A glutamate on a strand of Antigen 43, an Escherichia coli surface protein, sits against tyrosine rings of the nanobody considered here. The target is a truncated form of that protein.

Target sequence: MHNGGTASGTVVNSDGWQIIKEGGLADFTTVNQKGKLQVNAGGTATNVTLKQGGALVTSTAATVLGRPSGEFHVENGKADGVVLESGGRLDVLEGHSAWKTLVDDGGTLAVSAGGKATGVTMTSGGALIADQWCHC

Starting nanobody: EVQLLESGGGEVQPGGSLRLSCAASGFTVSEYGMSWYRQAPGKQREWVSVINTKGSIAYAESVKGRFTISRDNAKNTLYLQMSSLRAEDTAVYYCAKQKGKGTPGGYYWGQGTLVTVKP

This is the structural model for those sequences.
Amino acid sequence: MHNGGTASGTVVNSDGWQIIKEGGLADFTTVNQKGKLQVNAGGTATNVTLKQGGALVTSTAATVLGRPSGEFHVENGKADGVVLESGGRLDVLEGHSAWKTLVDDGGTLAVSAGGKATGVTMTSGGALIADQWCHC
Amino acid sequence: EVQLLESGGGEVQPGGSLRLSCAASGFTVSEYGMSWYRQAPGKQREWVSVINTKGSIAYAESVKGRFTISRDNAKNTLYLQMSSLRAEDTAVYYCAKQKGKGTPGGYYWGQGTLVTVKP
């Protein structure tokens, strides 16, 4: 039932895993503790609520728009205010950037050669992977 | 060359309606994710609406029920029908084209069209 259609109002609970593939759109996803939202390159998630302990898995080639507007976003090759924990991951691709990323326990920020990450906050148990020097 | 030319902005009274158009050239609008954004004076640009290649649609919570995104593939044009306009809708509205998969860089943007909702 996911032929590029819209999924709306999904609640992703413990051990739940929603995957949005290229060309897909999900609206009003709530990711609770131990839930996972994965947005692949070219996928779109709008009005996302990411609760403490929820995992966002995505890259800067995706569009992920937090709720309320401006809370966090991945769009236009840029990530702003993303929180990565509990298996969460953000891949920052070549020519792309991330600003104010929080990498908490179980989170991973991965920066490819030619990508940039600025204003990174790391706490115990977070991981930063860089193929080339980032300007953290 | 990708070009996005917005039009249809203007002054309107509260409760009024406007239709914004975004004429596209250099690509086919139905083949890409297309979005409307807006930027009010002194504020960051914010997402308003998106339509994907399959015709699925989403709206920012603040405009849902009042705005309608659509496209006309024969005219290669994206639209935003705005109704029940409020003072907080005053902004420059931008049409945005997502890039193809795996392509570095950001979106392509139009020049913007100003919408002013006056008392």
């Amino acid at each position: 039932m996911h032929n590029g259609g819209t999924a709306s109002g999904t609640v992703v609970n413990s051990d739940g895993w929603q995957i949005i593939k290229e060309g897909g759109l999900a609206d009003f996803t709530t990711v609770n503790q131990k839930g996972k939202l994965q947005v692949n390159a070219g996928g779109t998630a709008t009005n996302v609520t990411l609760k403490q302990g929820g995992a966002l898995v995505t890259s800067t080639a995706a569009t992920v728009l937090g709720r309320p507007s401006g809370e966090f976003h991945v769009e236009n090759g840029k990530a702003d205010g993303v929180v990565l924990e509990s298996g969460g991951r953000l891949d920052v691709l070549e020519g792309h950037s991330a600003w104010k990323t929080l990498v908490d326990d179980g989170g991973t920020l991965a920066v490819s050669a030619g990508g940039k990450a600025t204003g990174v906050t790391m706490t115990s148990g977070g991981a930063l992977i860089a193929d080339q020097w980032c300007h953290c | 060359e990708v070009q996005l030319l917005e039009s249809g902005g203007g002054e309107v009274q509260p409760g009024g309606s406007l239709r914004l158009s975004c004429a596209a050239s250099g690509f086919t609008v139905s083949e890409y994710g297309m979005s409307w954004y807006r930027q009010a004076p002194g504020k960051q640009r914010e997402w308003v609406s998106v339509i994907n290649t399959k015709g699925s649609i989403a709206y920012a919570e603040s405009v849902k029920g009042r705005f309608t995104i659509s496209r006309d593939n024969a005219k290669n044009t994206l639209y935003l029908q705005m109704s029940s306009l409020r003072a907080e809708d005053t902004a420059v509205y931008y049409c945005a084209k997502q890039k193809g998969k795996g392509t570095p860089g950001g979106y392509y943007w139009g020049q913007g069209t100003l919408v002013t909702v006056k008392p």

All structures, and all verdicts on whether a swap strengthens, weakens or preserves binding, are computed rather than measured. Numbering runs sequentially along each chain, without an antibody scheme. The glutamate is target E75, hydrogen-bonded to binder Y37. Each design alters the incumbent, the best nanobody so far.

What does G106K do in CDR3? The modelled interface deteriorates sharply. Binder G106 only grazes target N76 and G77, and with lysine the nanobody cannot be placed reliably. This version of the loop may need glycine's flexibility or small size.

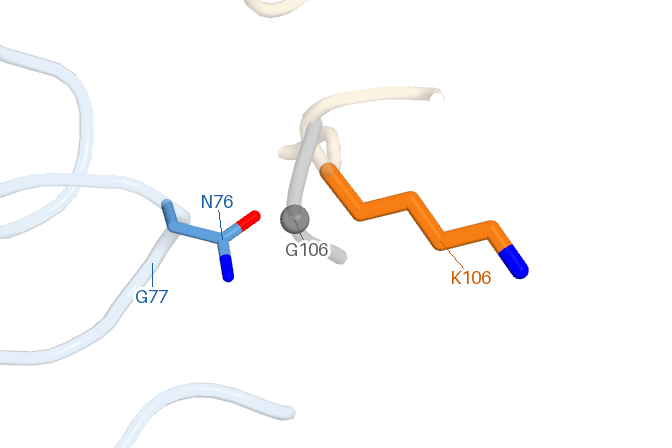
G106K is overlaid on the earlier pose near target N76 and G77, with the old side chain gray, the new one orange and target residues blue. Dashes in these pictures mark polar contacts in a single prediction; the discussion ignores those that don't recur across predictions.

How does K54Y/S56N/I57T fare in CDR2? It is predicted to be harmful. Binder S56 hydrogen-bonds to target T6 and rests against T6 and L25, while K54 and I57 merely brush target G4 and L25, respectively. The variant has no dependable pose. Disturbing the serine's contacts is a plausible cause, but the swaps cannot be separated.

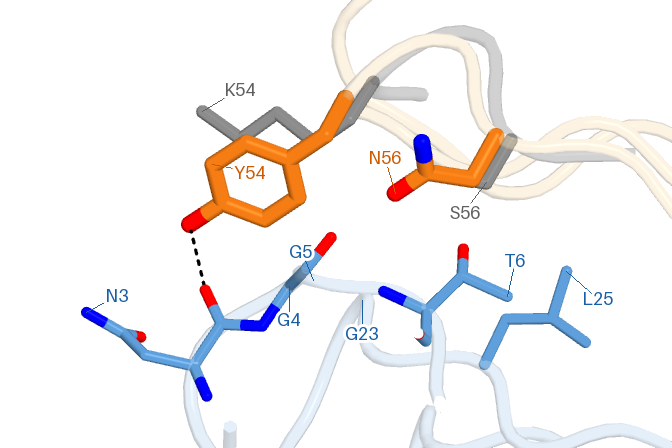
S56N and K54Y are shown near target G4, T6, G23 and L25.

What follows from Y107H in CDR3? A much weaker binder is expected. Binder Y107 hydrogen-bonds to target T63, lies against E75 and N76, and bonds to N76 through its backbone. Histidine yields no trustworthy placement, perhaps because its shorter side chain cannot span this patch.

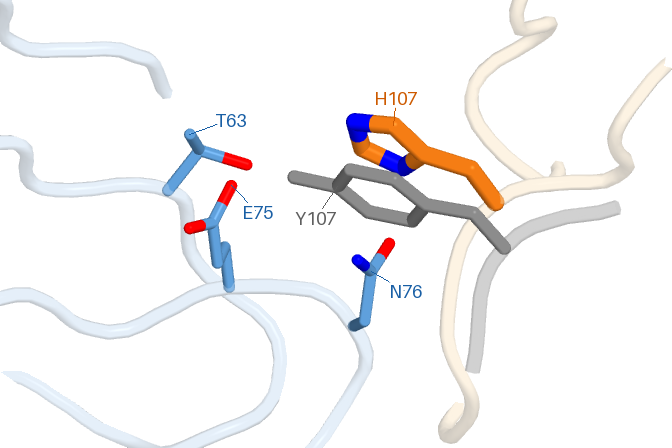
Y107H is shown with target T63, E75 and N76.

How does the CDR2 combination T53S/K54R/S56K compare? It is predicted to be very harmful. Binder T53 has no lasting contact and K54 scarcely reaches the target, so suspicion falls on putting a long, charged lysine where S56 meets target T6 and L25. With several swaps and no reliable pose, that remains a guess.

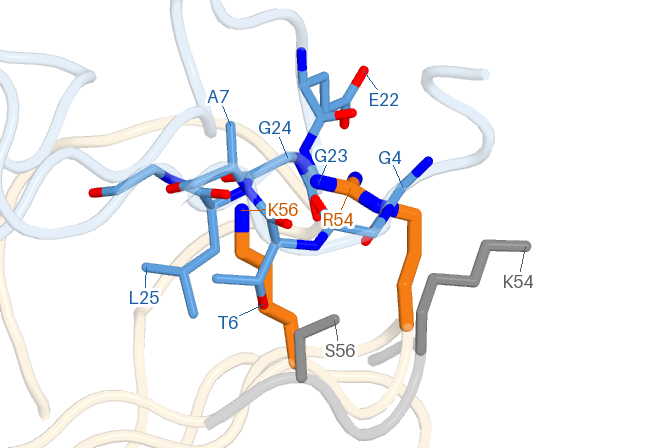
S56K and K54R are overlaid on the earlier pose near target G4, T6, E22 and L25.

What is the effect of Q98H in CDR3? It is predicted to be harmless but no advance, so Q98 stays. The glutamine's hydrogen bond to target T63 gives way to histidine packing against the same threonine, and binder W109 gains a hydrogen bond to target N76. These changes may roughly cancel.

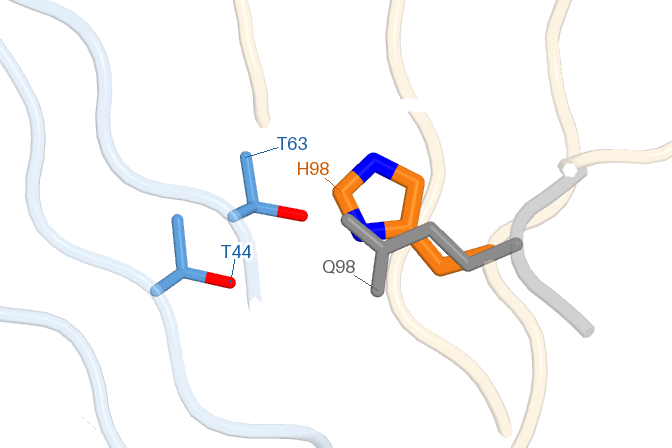
Q98H is shown with target T44 and T63.

What happens with S56P in CDR2? The modelled interface deteriorates badly, leaving no credible pose. Proline lacks the hydroxyl and backbone NH that serine can offer target T6, and it constrains the backbone. Either difference could be responsible.

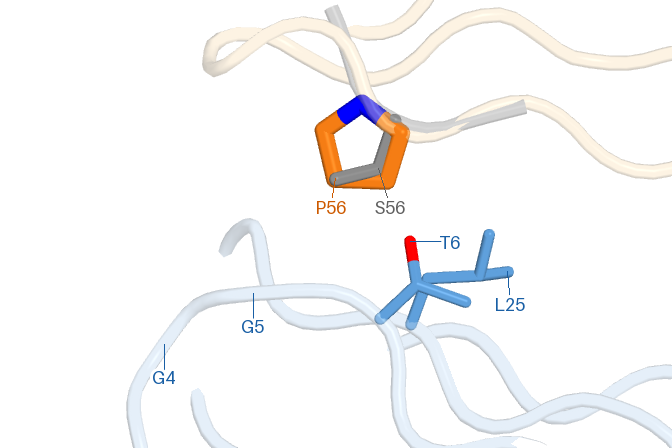
S56P is shown with target G4, G5, T6 and L25.

And N52L, in the same loop? This design is expected to be a far weaker binder. Binder N52 hydrogen-bonds to the backbone of target G23, whereas the leucine variant finds no settled position. Leucine is similar in size but has no polar side-chain group, which suggests that this exposed backbone needs a polar partner.

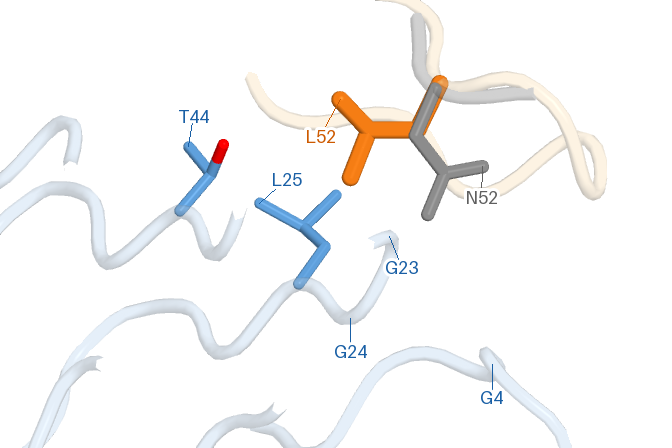
N52L is overlaid on the earlier pose near target G23, G24, L25 and T44.

What comes of G33Q/T103N/G106K, spanning CDR1 and CDR3? The modelled interface improves greatly, and this design becomes the incumbent. Binder Q33 reaches target T44 with a hydrogen bond where glycine had no stable contact. N103 gives up threonine's light touch on target H96, and K106 lies against target N76, G77 and H96.

Elsewhere, binder E46 bonds to target S69, and binder V50 and P104 settle against target L25 and A61, respectively. Binder K101 loses its packing against target E22, and binder G105 its backbone bond to target H96. Since G106K alone is predicted to be very harmful, its effect apparently depends on its companions, though no single swap can take the credit.

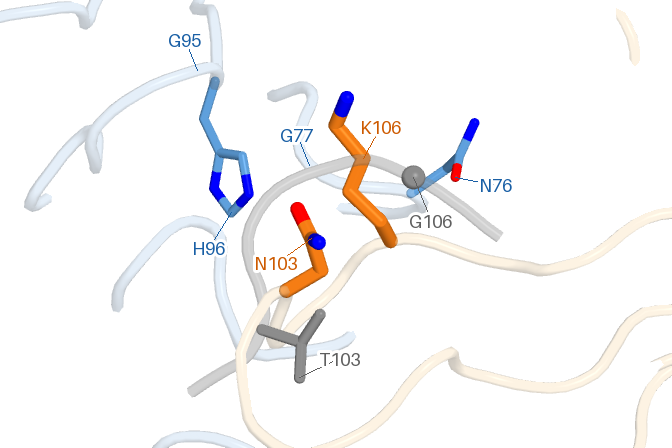
G106K and T103N are shown with target N76, G77, G95 and H96.

What does S56I do in CDR2 of this incumbent? It is predicted to be helpful and is carried forward. By now binder S56 rests against target T6 and L25 without its hydrogen bond, and isoleucine contacts just T6. Its branched hydrocarbon may suit the threonine's methyl group.

Other shifts could also contribute. Binder K101 and G102 engage target E22, and binder Y107 gains a bond to the backbone of target N76. Meanwhile binder V50 leaves target L25, and binder G105 loses its backbone bonds with target N76 and G77.

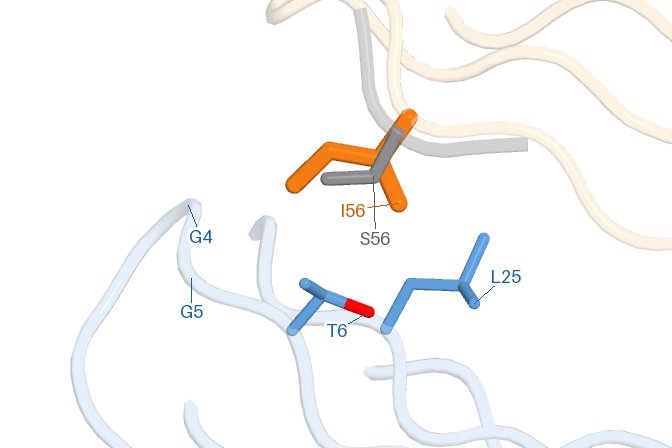
S56I is shown with target G4, G5, T6 and L25.

How does Y59L fare at the end of CDR2? The modelled interface holds about level, and Y59 is retained. Both residues hydrogen-bond to target N47 through the backbone, which probably explains why the side chain can change. Binder E61 adds a backbone bond to that same asparagine without evident benefit.

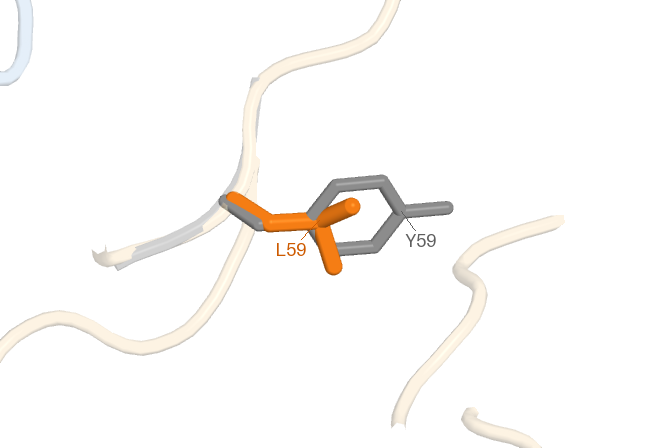
Y59L is shown with no target residue near enough to draw.

What about its neighbor, with A58G? A much weaker binder is expected. Binder A58 nestles against target D27 and T46, both on strands, and glycine leaves the pose uncertain. Removing the methyl group may open a gap, loosen the binder's backbone, or both.

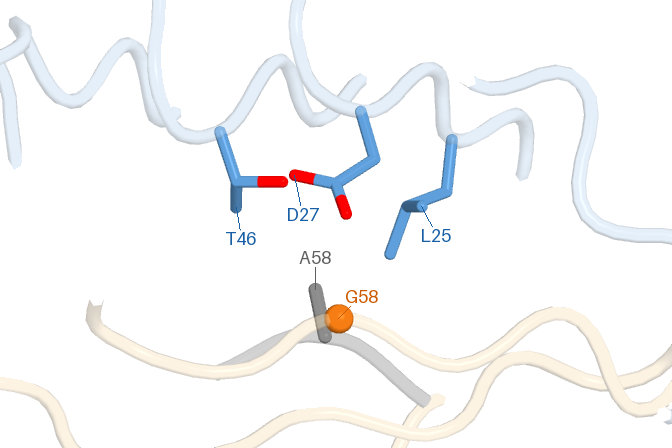
A58G is shown with target L25, D27 and T46.

What results from K101N in CDR3? The modelled interface improves, and the swap joins the incumbent. Binder K101 lies against target E22 and bonds to it through the backbone, while N101 has no persistent contact. The bonds from binder G102 to target E22 and from binder Y107 to the backbone of target N76 also go. However, binder G105 regains its backbone pairing with target N76 and G77, so releasing E22 may let the loop sit better there.

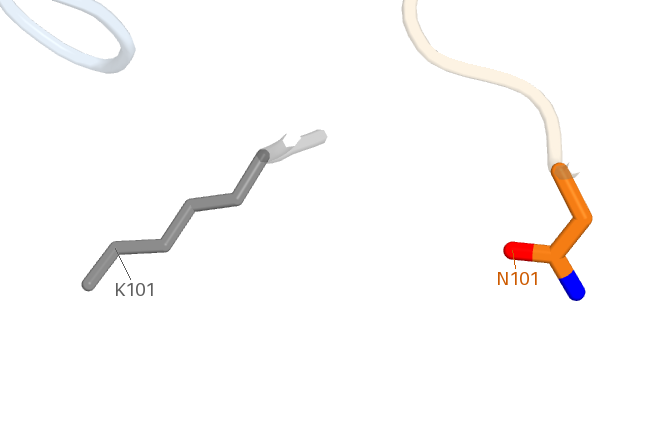
K101N is shown with the old binder overlaid on the new pose and no target residue near enough to draw.

Where does I56G in CDR2 lead? It is predicted to be harmful. Binder I56 presses against target T6, whereas glycine only skims T6 and L25. New contacts from binder E46 to target S69 and binder A58 to target L25 apparently fail to make up for the missing side chain.

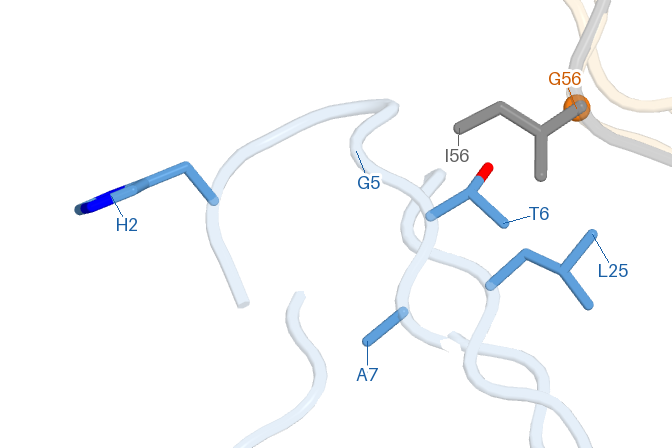
I56G is shown with target G5, T6, A7 and L25.

How does K106L in CDR3 compare? The modelled interface deteriorates greatly. In this incumbent, binder K106 only brushes target N76, G95 and H96, while leucine sits against N76, so the local contacts do not explain the result. Farther away, binder E61 gains packing with target R67, but binder N52 loses its bond to the backbone of target G23, which may matter more.

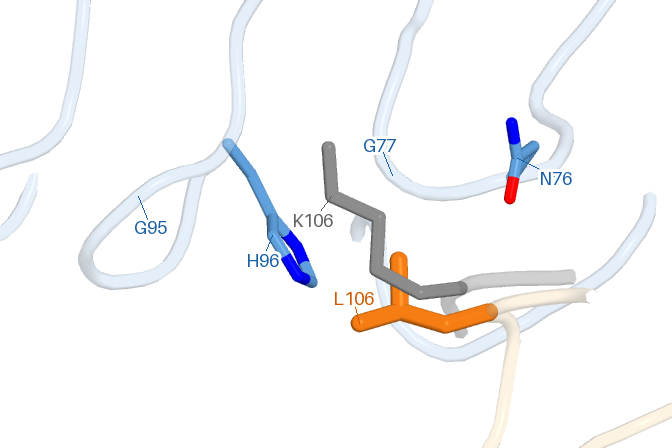
K106L is shown with target N76, G77, G95 and H96.

What does K54R/I56L/N103T do across CDR2 and CDR3? The design is expected to bind far more weakly. In the incumbent, K54 has no regular partner, I56 meets target T6, and N103 grazes target H96. The variant cannot be positioned with confidence. Leucine's different branching might fit T6 poorly, but no swap is isolated.

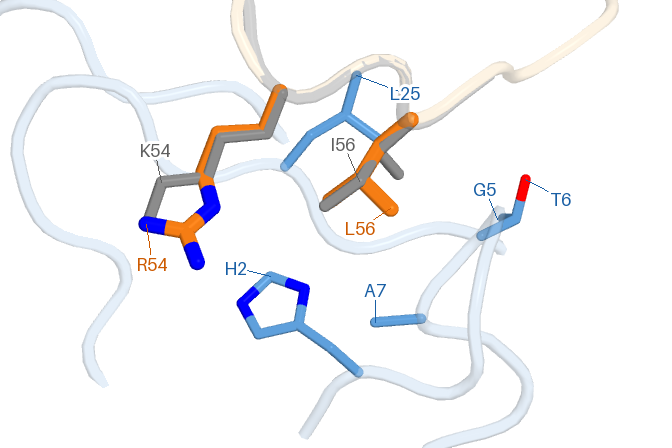
I56L and K54R are overlaid on the earlier pose near target H2, T6 and L25.

What happens with Q33S/I56V/G105F, a swap in each CDR? The combination is predicted to be very harmful, and no reliable pose emerges. Serine may be too short to replace glutamine's bond to target T44, and valine offers target T6 less surface. Phenylalanine may distort the backbone that binder G105 pairs with target N76 and G77. Any of these could contribute.

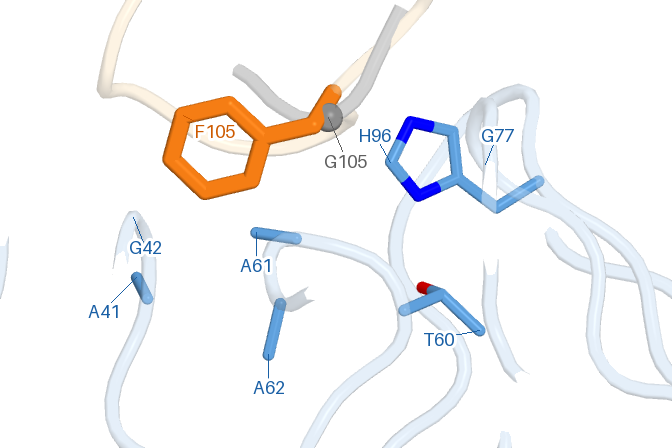
G105F is overlaid on the earlier pose near target T60, A61, G77 and H96.

The best design overall carries G33Q/S56I/K101N/T103N/G106K. It has a confidently modelled interface and is expected to be a much stronger binder than the start.

Final sequence: EVQLLESGGGEVQPGGSLRLSCAASGFTVSEYQMSWYRQAPGKQREWVSVINTKGIIAYAESVKGRFTISRDNAKNTLYLQMSSLRAEDTAVYYCAKQKGNGNPGKYYWGQGTLVTVKP

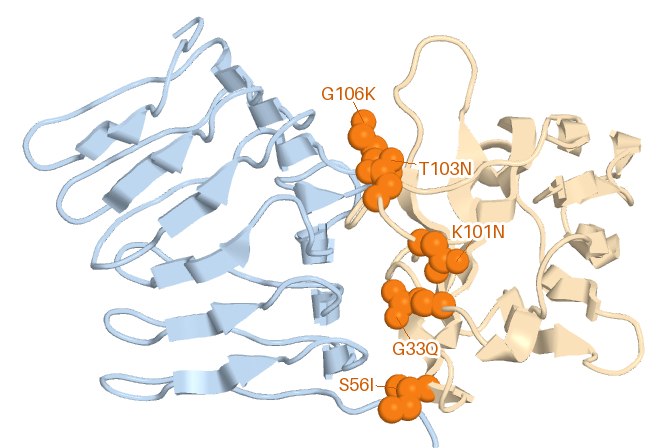
The whole final complex is shown with the target pale blue, the binder pale orange and side chains that differ from the start as orange spheres.

For this target, the predictions favor a binder with aromatic side chains across the site: Y37 and Y107 at target E75, W109 at target N76, and W47 over target T46 and L65. Of these, only Y107 is tested by a swap. Around them, the favored design places the amides of Q33 and N52 at target T44 and the G23 backbone, respectively, and the acidic E61 in a salt bridge with target R67.

The models also prefer isoleucine at binder position 56 and alanine at 58, with a CDR3 whose G105 backbone pairs with target N76 and G77. Asparagine is preferred to lysine at 101, and lysine at 106 is favored only in the company of Q33 and N103. Binder positions 59 and 98 tolerate leucine and histidine, respectively. The predictions argue against leucine at 52 or 106, proline or glycine at 56, glycine at 58 and histidine at 107.